# Reading a nanobody interface, one residue at a time

The target is the C-terminal domain of an AbiEi antitoxin from Bacteroidota. AbiEi proteins belong to bacterial toxin–antitoxin systems linked to phage defense. The binder is a nanobody, numbered here sequentially from its first residue, not by an antibody scheme.

Target sequence: MRMNEQTLRQQILSSENDTIFFRNDFPQYHPESVGRILTDLTEKGELVRISSGIYVKPRMSRFGPIMPSIEHIVKAISIRDKAQILPSGETALNALGLSTQVPMSYSFLTTGSARKLAIGKRQVTLKRGVPRNFAYKTQLIALIVQALRCLGEPNVSPKELEQIQRLVIKESDRQALICDVQIMPGWMKKIIKPMIK

Starting nanobody: EVQLQASGGGLVQAGGSLRLSCAASGSIHRILQMAWYRQSPGKERELVAKSIFGLTTYADSVKGRFTISNDAAKNTVDLQMNSLKPEDTAVYYCNADFLVLEGSGILYADVWGQGTQVTVSS

Predicted structure:
Amino acid sequence: MRMNEQTLRQQILSSENDTIFFRNDFPQYHPESVGRILTDLTEKGELVRISSGIYVKPRMSRFGPIMPSIEHIVKAISIRDKAQILPSGETALNALGLSTQVPMSYSFLTTGSARKLAIGKRQVTLKRGVPRNFAYKTQLIALIVQALRCLGEPNVSPKELEQIQRLVIKESDRQALICDVQIMPGWMKKIIKPMIK
Amino acid sequence: EVQLQASGGGLVQAGGSLRLSCAASGSIHRILQMAWYRQSPGKERELVAKSIFGLTTYADSVKGRFTISNDAAKNTVDLQMNSLKPEDTAVYYCNADFLVLEGSGILYADVWGQGTQVTVSS
């Protein structure tokens, strides 16, 4: 029993920095032992708890722990959930460079489980999306749809259109863009279709 | 001025692995999009992998073998290349779009690194 706890502790401590641990990833150990070890390592500063049952092994600096990016954490969760992830709302604006502020609240659509994470002062929400959100062949169009939805049709500025156009021009898969435009919401299609040609 | 420096190329046997790294320097507020391209002799430069906020796209010829990633703390973009084949032989170039804040305005920079040679022997 004590040897099993030392084995688990060593497994966690020997992991690479930025590793994400889920409480349920240790079924070979007693649940009470897993809970005690994760709590103890968190209290000692070796781990950071970001949600119930989800922990991060941070990089350490002389100023304390350095958390991995929101992008890294969300990607690791999506891999475990076997899910697709798509920035939504203000997060989509930020991802495209349409907003320069670092948001305190991040929002993603997922094909997997809905989740809420706390990463320091920042909150991350994964919300279940609908199939249409994930039907685009290009990641760029999927992201543009979320950004335009967040802005709203009357609020899209010339500067925002200029940046979107720059990204659309740079997209190399022109056939995928043509296909994706056809399934965009109507008002968004009117905006993006001229940029493709 | 923002600059990209690619490294990690070299000679490797078929089936082997290499990790390319692309380090960004200069006044950077945020990296918006990252990509790796490659060019074989007599061919046009082709996209290998790209990432926008963690959303990745890969050329069909490298899917499952190559992984693009970034390290925001180091300002690097890496390409992990596994199960290398002779047809992966090329000069590899990194590319990134940066957001740069200047005064009260926003500037965008599309920057290319110098290439790094990857040679895969049979």

Everything below is computed, not measured: the structures are predictions, and each variant is judged by how its modelled interface scores.

## The starting design and how it sits

The nanobody uses all three of its loops. In CDR1, H29 and R30 hydrogen-bond to the target's backbone around N94, S99 and T100, while L32 rests against L96 and G97. In CDR2, I52, F53 and L55 cover a greasy area that includes the target's P87, A95, F108 and L143, and K50 forms a salt bridge with E171. CDR3 faces a basic helix: the binder's D97 pairs with R166, its D110 pairs with K170, and Y108 lies by Q163 and R166. From the framework, D71 reaches the target's R59.

Each variant below changes one residue of the working design, meaning the best version so far.

## CDR1 beside the N94–T100 segment

Does position 30 need arginine in particular, or just a positive charge? The edit is R30→K, and it ranks lower, so the working design keeps R30. The arginine side chain hydrogen-bonds to the backbone of both N94 and S99. K30 gives up both of those bonds, and instead bonds to and rests against the side chain of N94. A likely reason is that lysine's single amine can't stand in for arginine's larger, multi-pronged group.

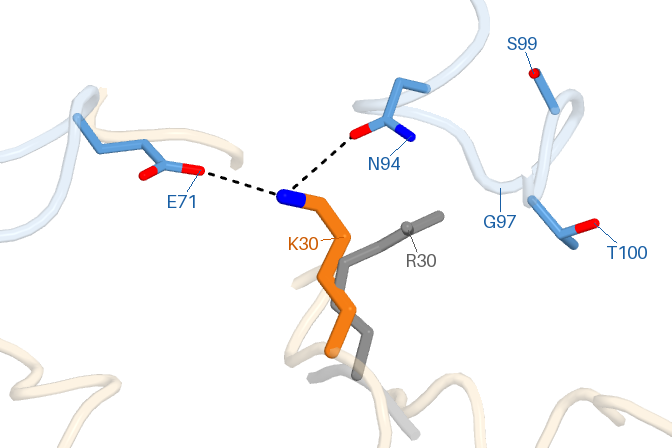
R30→K in CDR1, with the old side chain in gray, the new one in orange and target residues including N94, S99 and T100 in blue. Only one of the repeated predictions is pictured each time, with dashes for its possible hydrogen bonds; some don't hold up in repeat predictions, and the text doesn't count them.

## The tip of CDR2

What happens if the large aromatic ring at position 53 gives way to something small and polar? In F53→S, predicted affinity is higher, and S53 is carried forward. That is surprising from the contacts alone: F53 lies against P87, T91, A95 and F108, whereas S53 keeps only A95. The lost contacts don't explain the gain. Perhaps the bulky ring was a strained fit, but nothing in the modelled contacts confirms it.

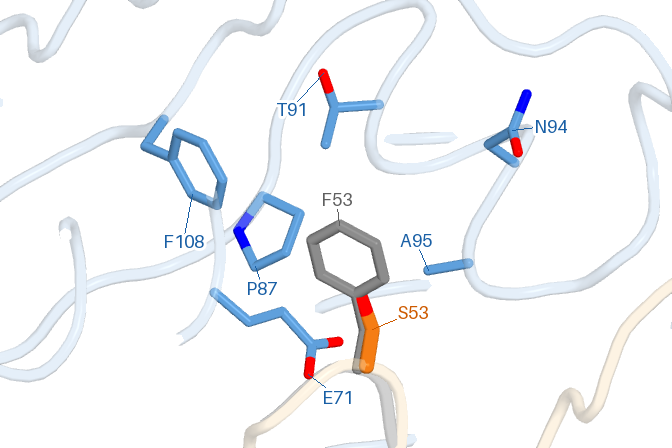
F53→S in CDR2, shown with P87, T91, A95 and F108 of the target.

Next door sits a glycine, with no side chain to offer. Can position 54 do more with a valine? The G54→V variant is predicted to strengthen binding, and it becomes the working design. G54 makes only marginal contact with E71, but V54 nestles among E71, K75, I85, P87 and F108. Nearby, the backbone of T56 gains a hydrogen bond to Q139 and Y108 meets G97, while S53 loses its contact with A95. The probable benefit is a compact hydrophobic side chain filling a largely hydrophobic space.

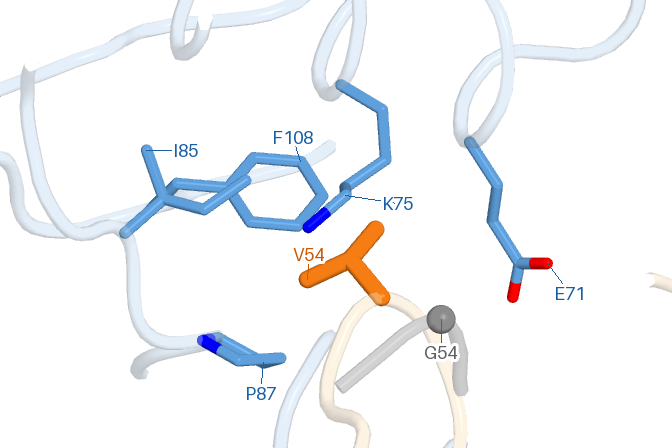
G54→V in CDR2, shown with E71, K75, I85, P87 and F108 of the target.

## CDR3 over the basic helix

How much does the salt bridge between the binder's D97 and the target's R166 matter? D97→V removes the charge, and the variant ranks about level with the working design, which stays unchanged. V97 loses the salt bridge and leans on K170 instead, and elsewhere L101 loses its contact with T100. Nothing in these contacts clearly explains why the loss costs so little. One possibility is that this charge pair adds little because water would satisfy both partners anyway.

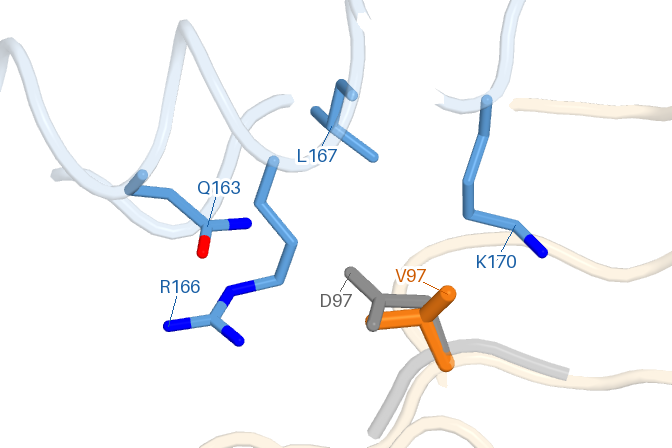
D97→V in CDR3, shown with Q163, R166, L167 and K170 of the target.

## CDR2 from its edge to its tip

At the edge of CDR2, does it matter whether position 57 carries threonine or the slightly smaller serine? With T57→S, predicted affinity is essentially unchanged, and T57 stays. Both residues only graze Q139. That fits the result: one small hydroxyl-bearing side chain replaces another where there is little contact to gain or lose.

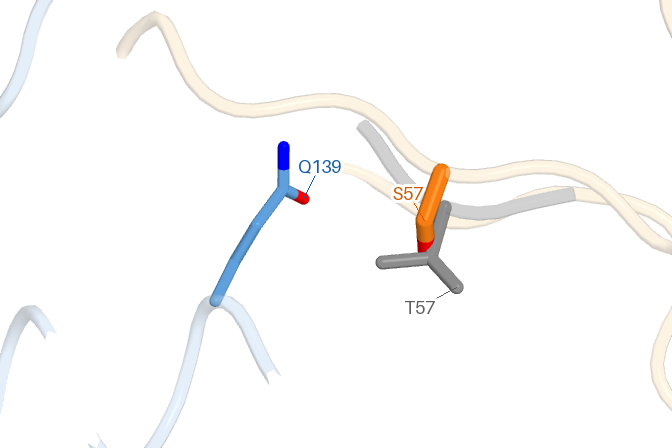
T57→S in CDR2, shown with Q139 of the target.

If valine fits at position 54, would a much larger hydrophobic residue cover more? V54→W is predicted to weaken binding, and V54 remains. The tryptophan touches I70, E71, V74, Y106 and F108, but gives up K75, I85 and P87. S53 regains A95, while L101 loses T100. The ring system is probably too big for the space that valine fills, so it settles against a different set of neighbors.

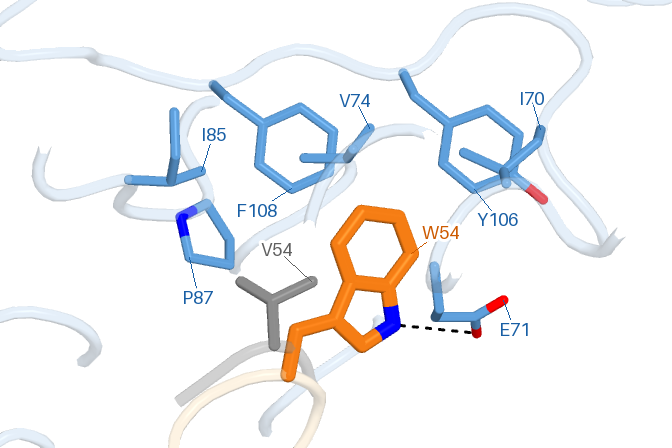
V54→W in CDR2, shown with target residues including I70, E71, V74, Y106 and F108.

Tyrosine is a smaller aromatic with a polar end. Does V54→Y fare differently? It too ranks lower than the working design, so valine is kept. Y54 holds on to E71, P87 and F108 and adds I70, but K75 and I85 drop away, even as S53 regains A95. Bulk is again the simplest inference, since a flat ring can't occupy the space as a compact branched side chain does.

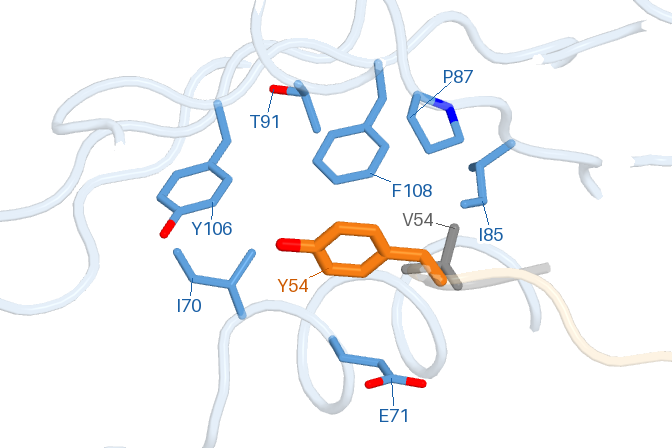
V54→Y in CDR2, shown with target residues including I70, E71, P87 and F108.

## Y108 and the CDR2 edge

Y108 combines a ring with a hydroxyl. Can a small polar amide take its place? Y108→N leaves the predicted affinity about where it was, and the working design retains Y108. The tyrosine hydrogen-bonds to the backbone of G97 and lies against G97, Q163 and R166. N108 instead hydrogen-bonds to Q163 and R166 and still touches R166, though L99 and L101 lose their contacts with G97 and T100. The new polar bonds may roughly offset the lost aromatic surface.

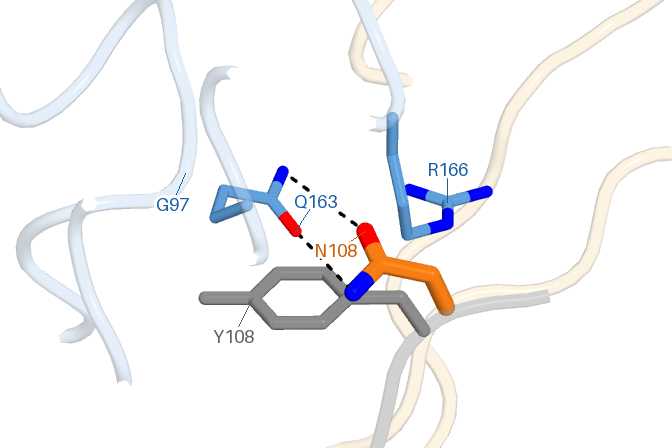
Y108→N in CDR3, shown with G97, Q163 and R166 of the target.

Back at position 57, would a longer side chain make better use of Q139? T57→Q matches the working design without surpassing it, so threonine stays. Q57 does reach further, and its side chain hydrogen-bonds to the backbone of Q139. The extra bond brings no visible gain, perhaps because it merely replaces bonds to water at the edge of the interface.

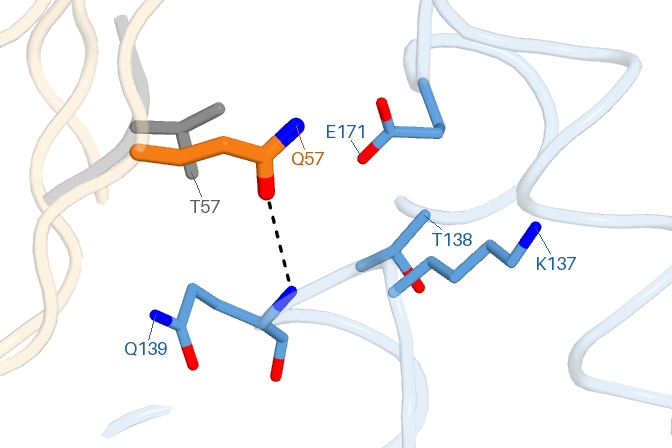
T57→Q in CDR2, shown with K137, T138, Q139 and E171 of the target.

Asparagine has the same amide on a shorter stem. Does T57→N change the picture? The prediction barely moves, and T57 is kept. N57, like the threonine, makes only slight contact with Q139. Swapping one small polar residue for another seems to matter little here.

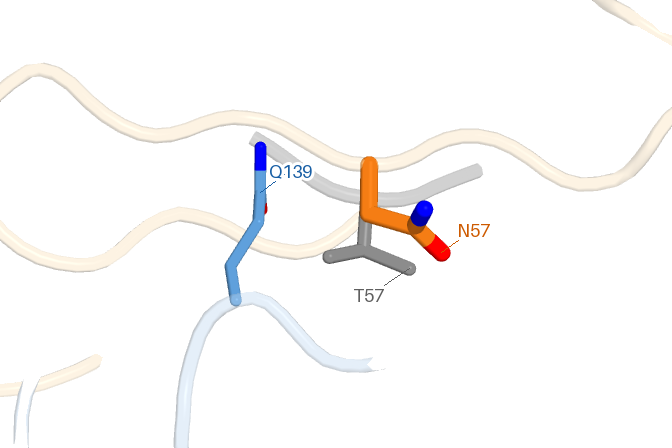
T57→N in CDR2, shown with Q139 of the target.

## CDR1 against the helices

L32 sits where CDR1 meets L96 and G97. What does trimming it to valine do? L32→V ranks higher, and V32 joins S53 and V54 in the working design. V32 keeps L96 and exchanges G97 for L167. Around it, H29 now touches T100, Q33 reaches L167 and S53 regains A95, although Y108 loses its contact with G97. A shorter hydrophobic residue may let the surrounding loops settle closer while still covering the target's leucines.

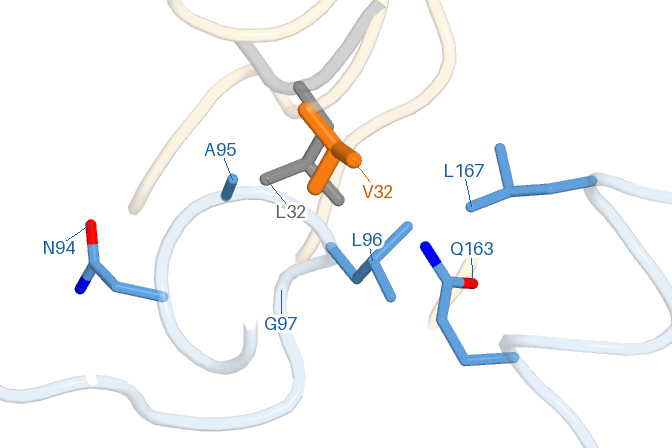
L32→V in CDR1, shown with target residues including L96, G97 and L167.

## The backbone bond at T56

T56 hydrogen-bonds to Q139 through its backbone. Does its side chain matter as well? T56→I comes out on a par with the working design, which keeps T56. The bond to Q139 survives, as might be expected when the binder's backbone makes it. The greasier side chain gains no new target contact.

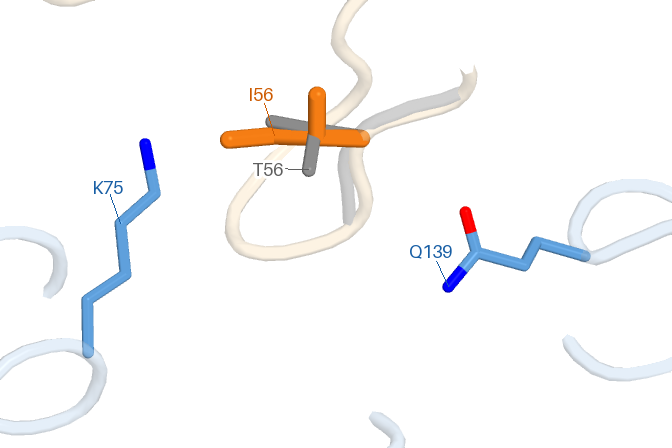
T56→I in CDR2, shown with K75 and Q139 of the target.

## Around the basic helix

What if Y108 becomes threonine, which keeps a hydroxyl but loses the ring? Y108→T is predicted to weaken binding, so the tyrosine stays. Y108 hydrogen-bonds to the backbone of G97 and covers K159, Q163 and R166, while T108 is left with a hydrogen bond to Q163. D97 picks up a salt bridge with K170 but loses its contacts with Q163 and L167, and H29 loses T100. Threonine is probably too short to replace what tyrosine does; the asparagine tried earlier still engaged R166.

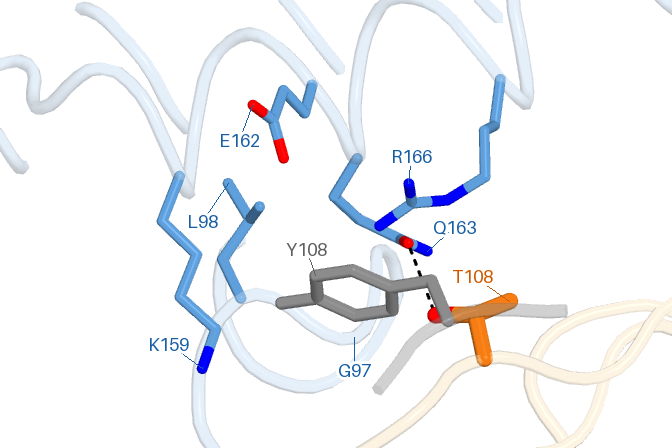
Y108→T in CDR3, shown with target residues including G97, K159, Q163 and R166.

Position 30 has been tested with lysine; how does histidine do? R30→H ranks about the same as the working design, and R30 is retained. The arginine now hydrogen-bonds to the backbone of N94 and S99 and to the side chain of N94. H30 keeps only the bond to the backbone of N94. That one bond, which lysine lacked, may be the part that counts most.

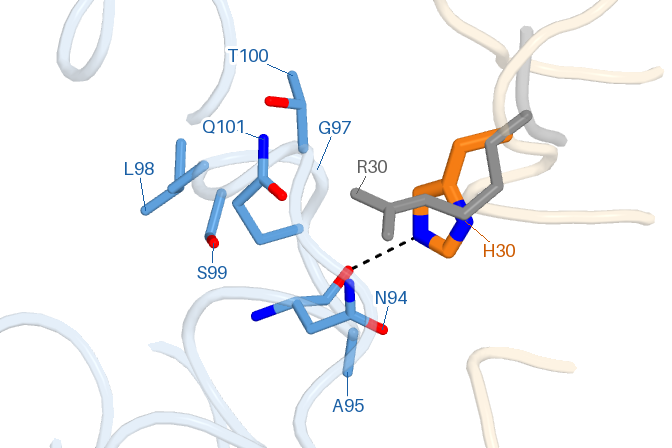
R30→H in CDR1, shown with target residues including N94, S99 and T100.

Finally, D110 faces K170. What follows from reversing its charge? For D110→R, predicted affinity is lower, and D110 stays. The aspartate's salt bridge gives way to two positive charges close together, though R110 also rests on K170 and hydrogen-bonds to the backbone of R166. D97 shifts its salt bridge from R166 to K170 and loses Q163, Y37 gains K170, and the backbone bond from A109 to R166 is lost. Repulsion between like charges is the plainest explanation.

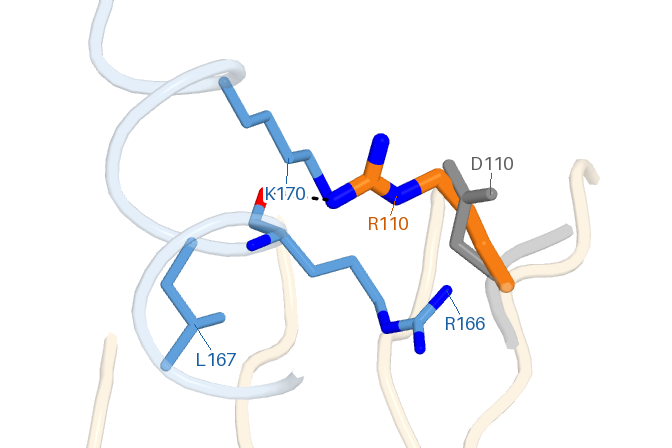
D110→R in CDR3, shown with R166, L167 and K170 of the target.

## The design that results

The best design carries three edits, F53→S, G54→V and L32→V, and ranks far above the starting nanobody. Its interface is predicted with confidence, but whether it binds in reality is unknown.

Final nanobody: EVQLQASGGGLVQAGGSLRLSCAASGSIHRIVQMAWYRQSPGKERELVAKSISVLTTYADSVKGRFTISNDAAKNTVDLQMNSLKPEDTAVYYCNADFLVLEGSGILYADVWGQGTQVTVSS

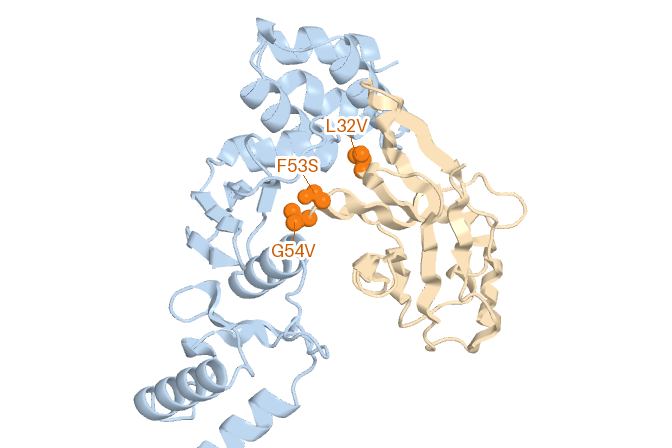
The whole final complex, with the target in pale blue, the binder in pale orange and the side chains changed from the start as orange spheres.

## What this target wants from a binder

At the tip of CDR2, the predictions favor a compact aliphatic residue at position 54, set among E71, K75, I85, P87 and F108. Glycine leaves that space empty, and tryptophan and tyrosine seem too bulky. Beside it, small and polar serine is preferred to phenylalanine at 53, for reasons the contacts leave open. In CDR1, valine is favored over leucine at 32, against L96 and L167.

Position 30 wants a side chain that can hydrogen-bond to the backbone of N94: arginine and histidine serve, while lysine does not. Facing the basic helix, 110 should stay acidic to pair with K170, and a positive charge there is best avoided. At 108, tyrosine or asparagine is tolerated, but threonine appears to offer too little.

Other positions are more forgiving. Losing the charge at 97 costs little in the model, and the side chains at 56 and 57 can vary without much effect, so a new hydrogen bond there is no guarantee of a better design. The broad lesson is that fit matters more than size: the predictions reward side chains that suit their immediate surroundings, not simply those that touch the most.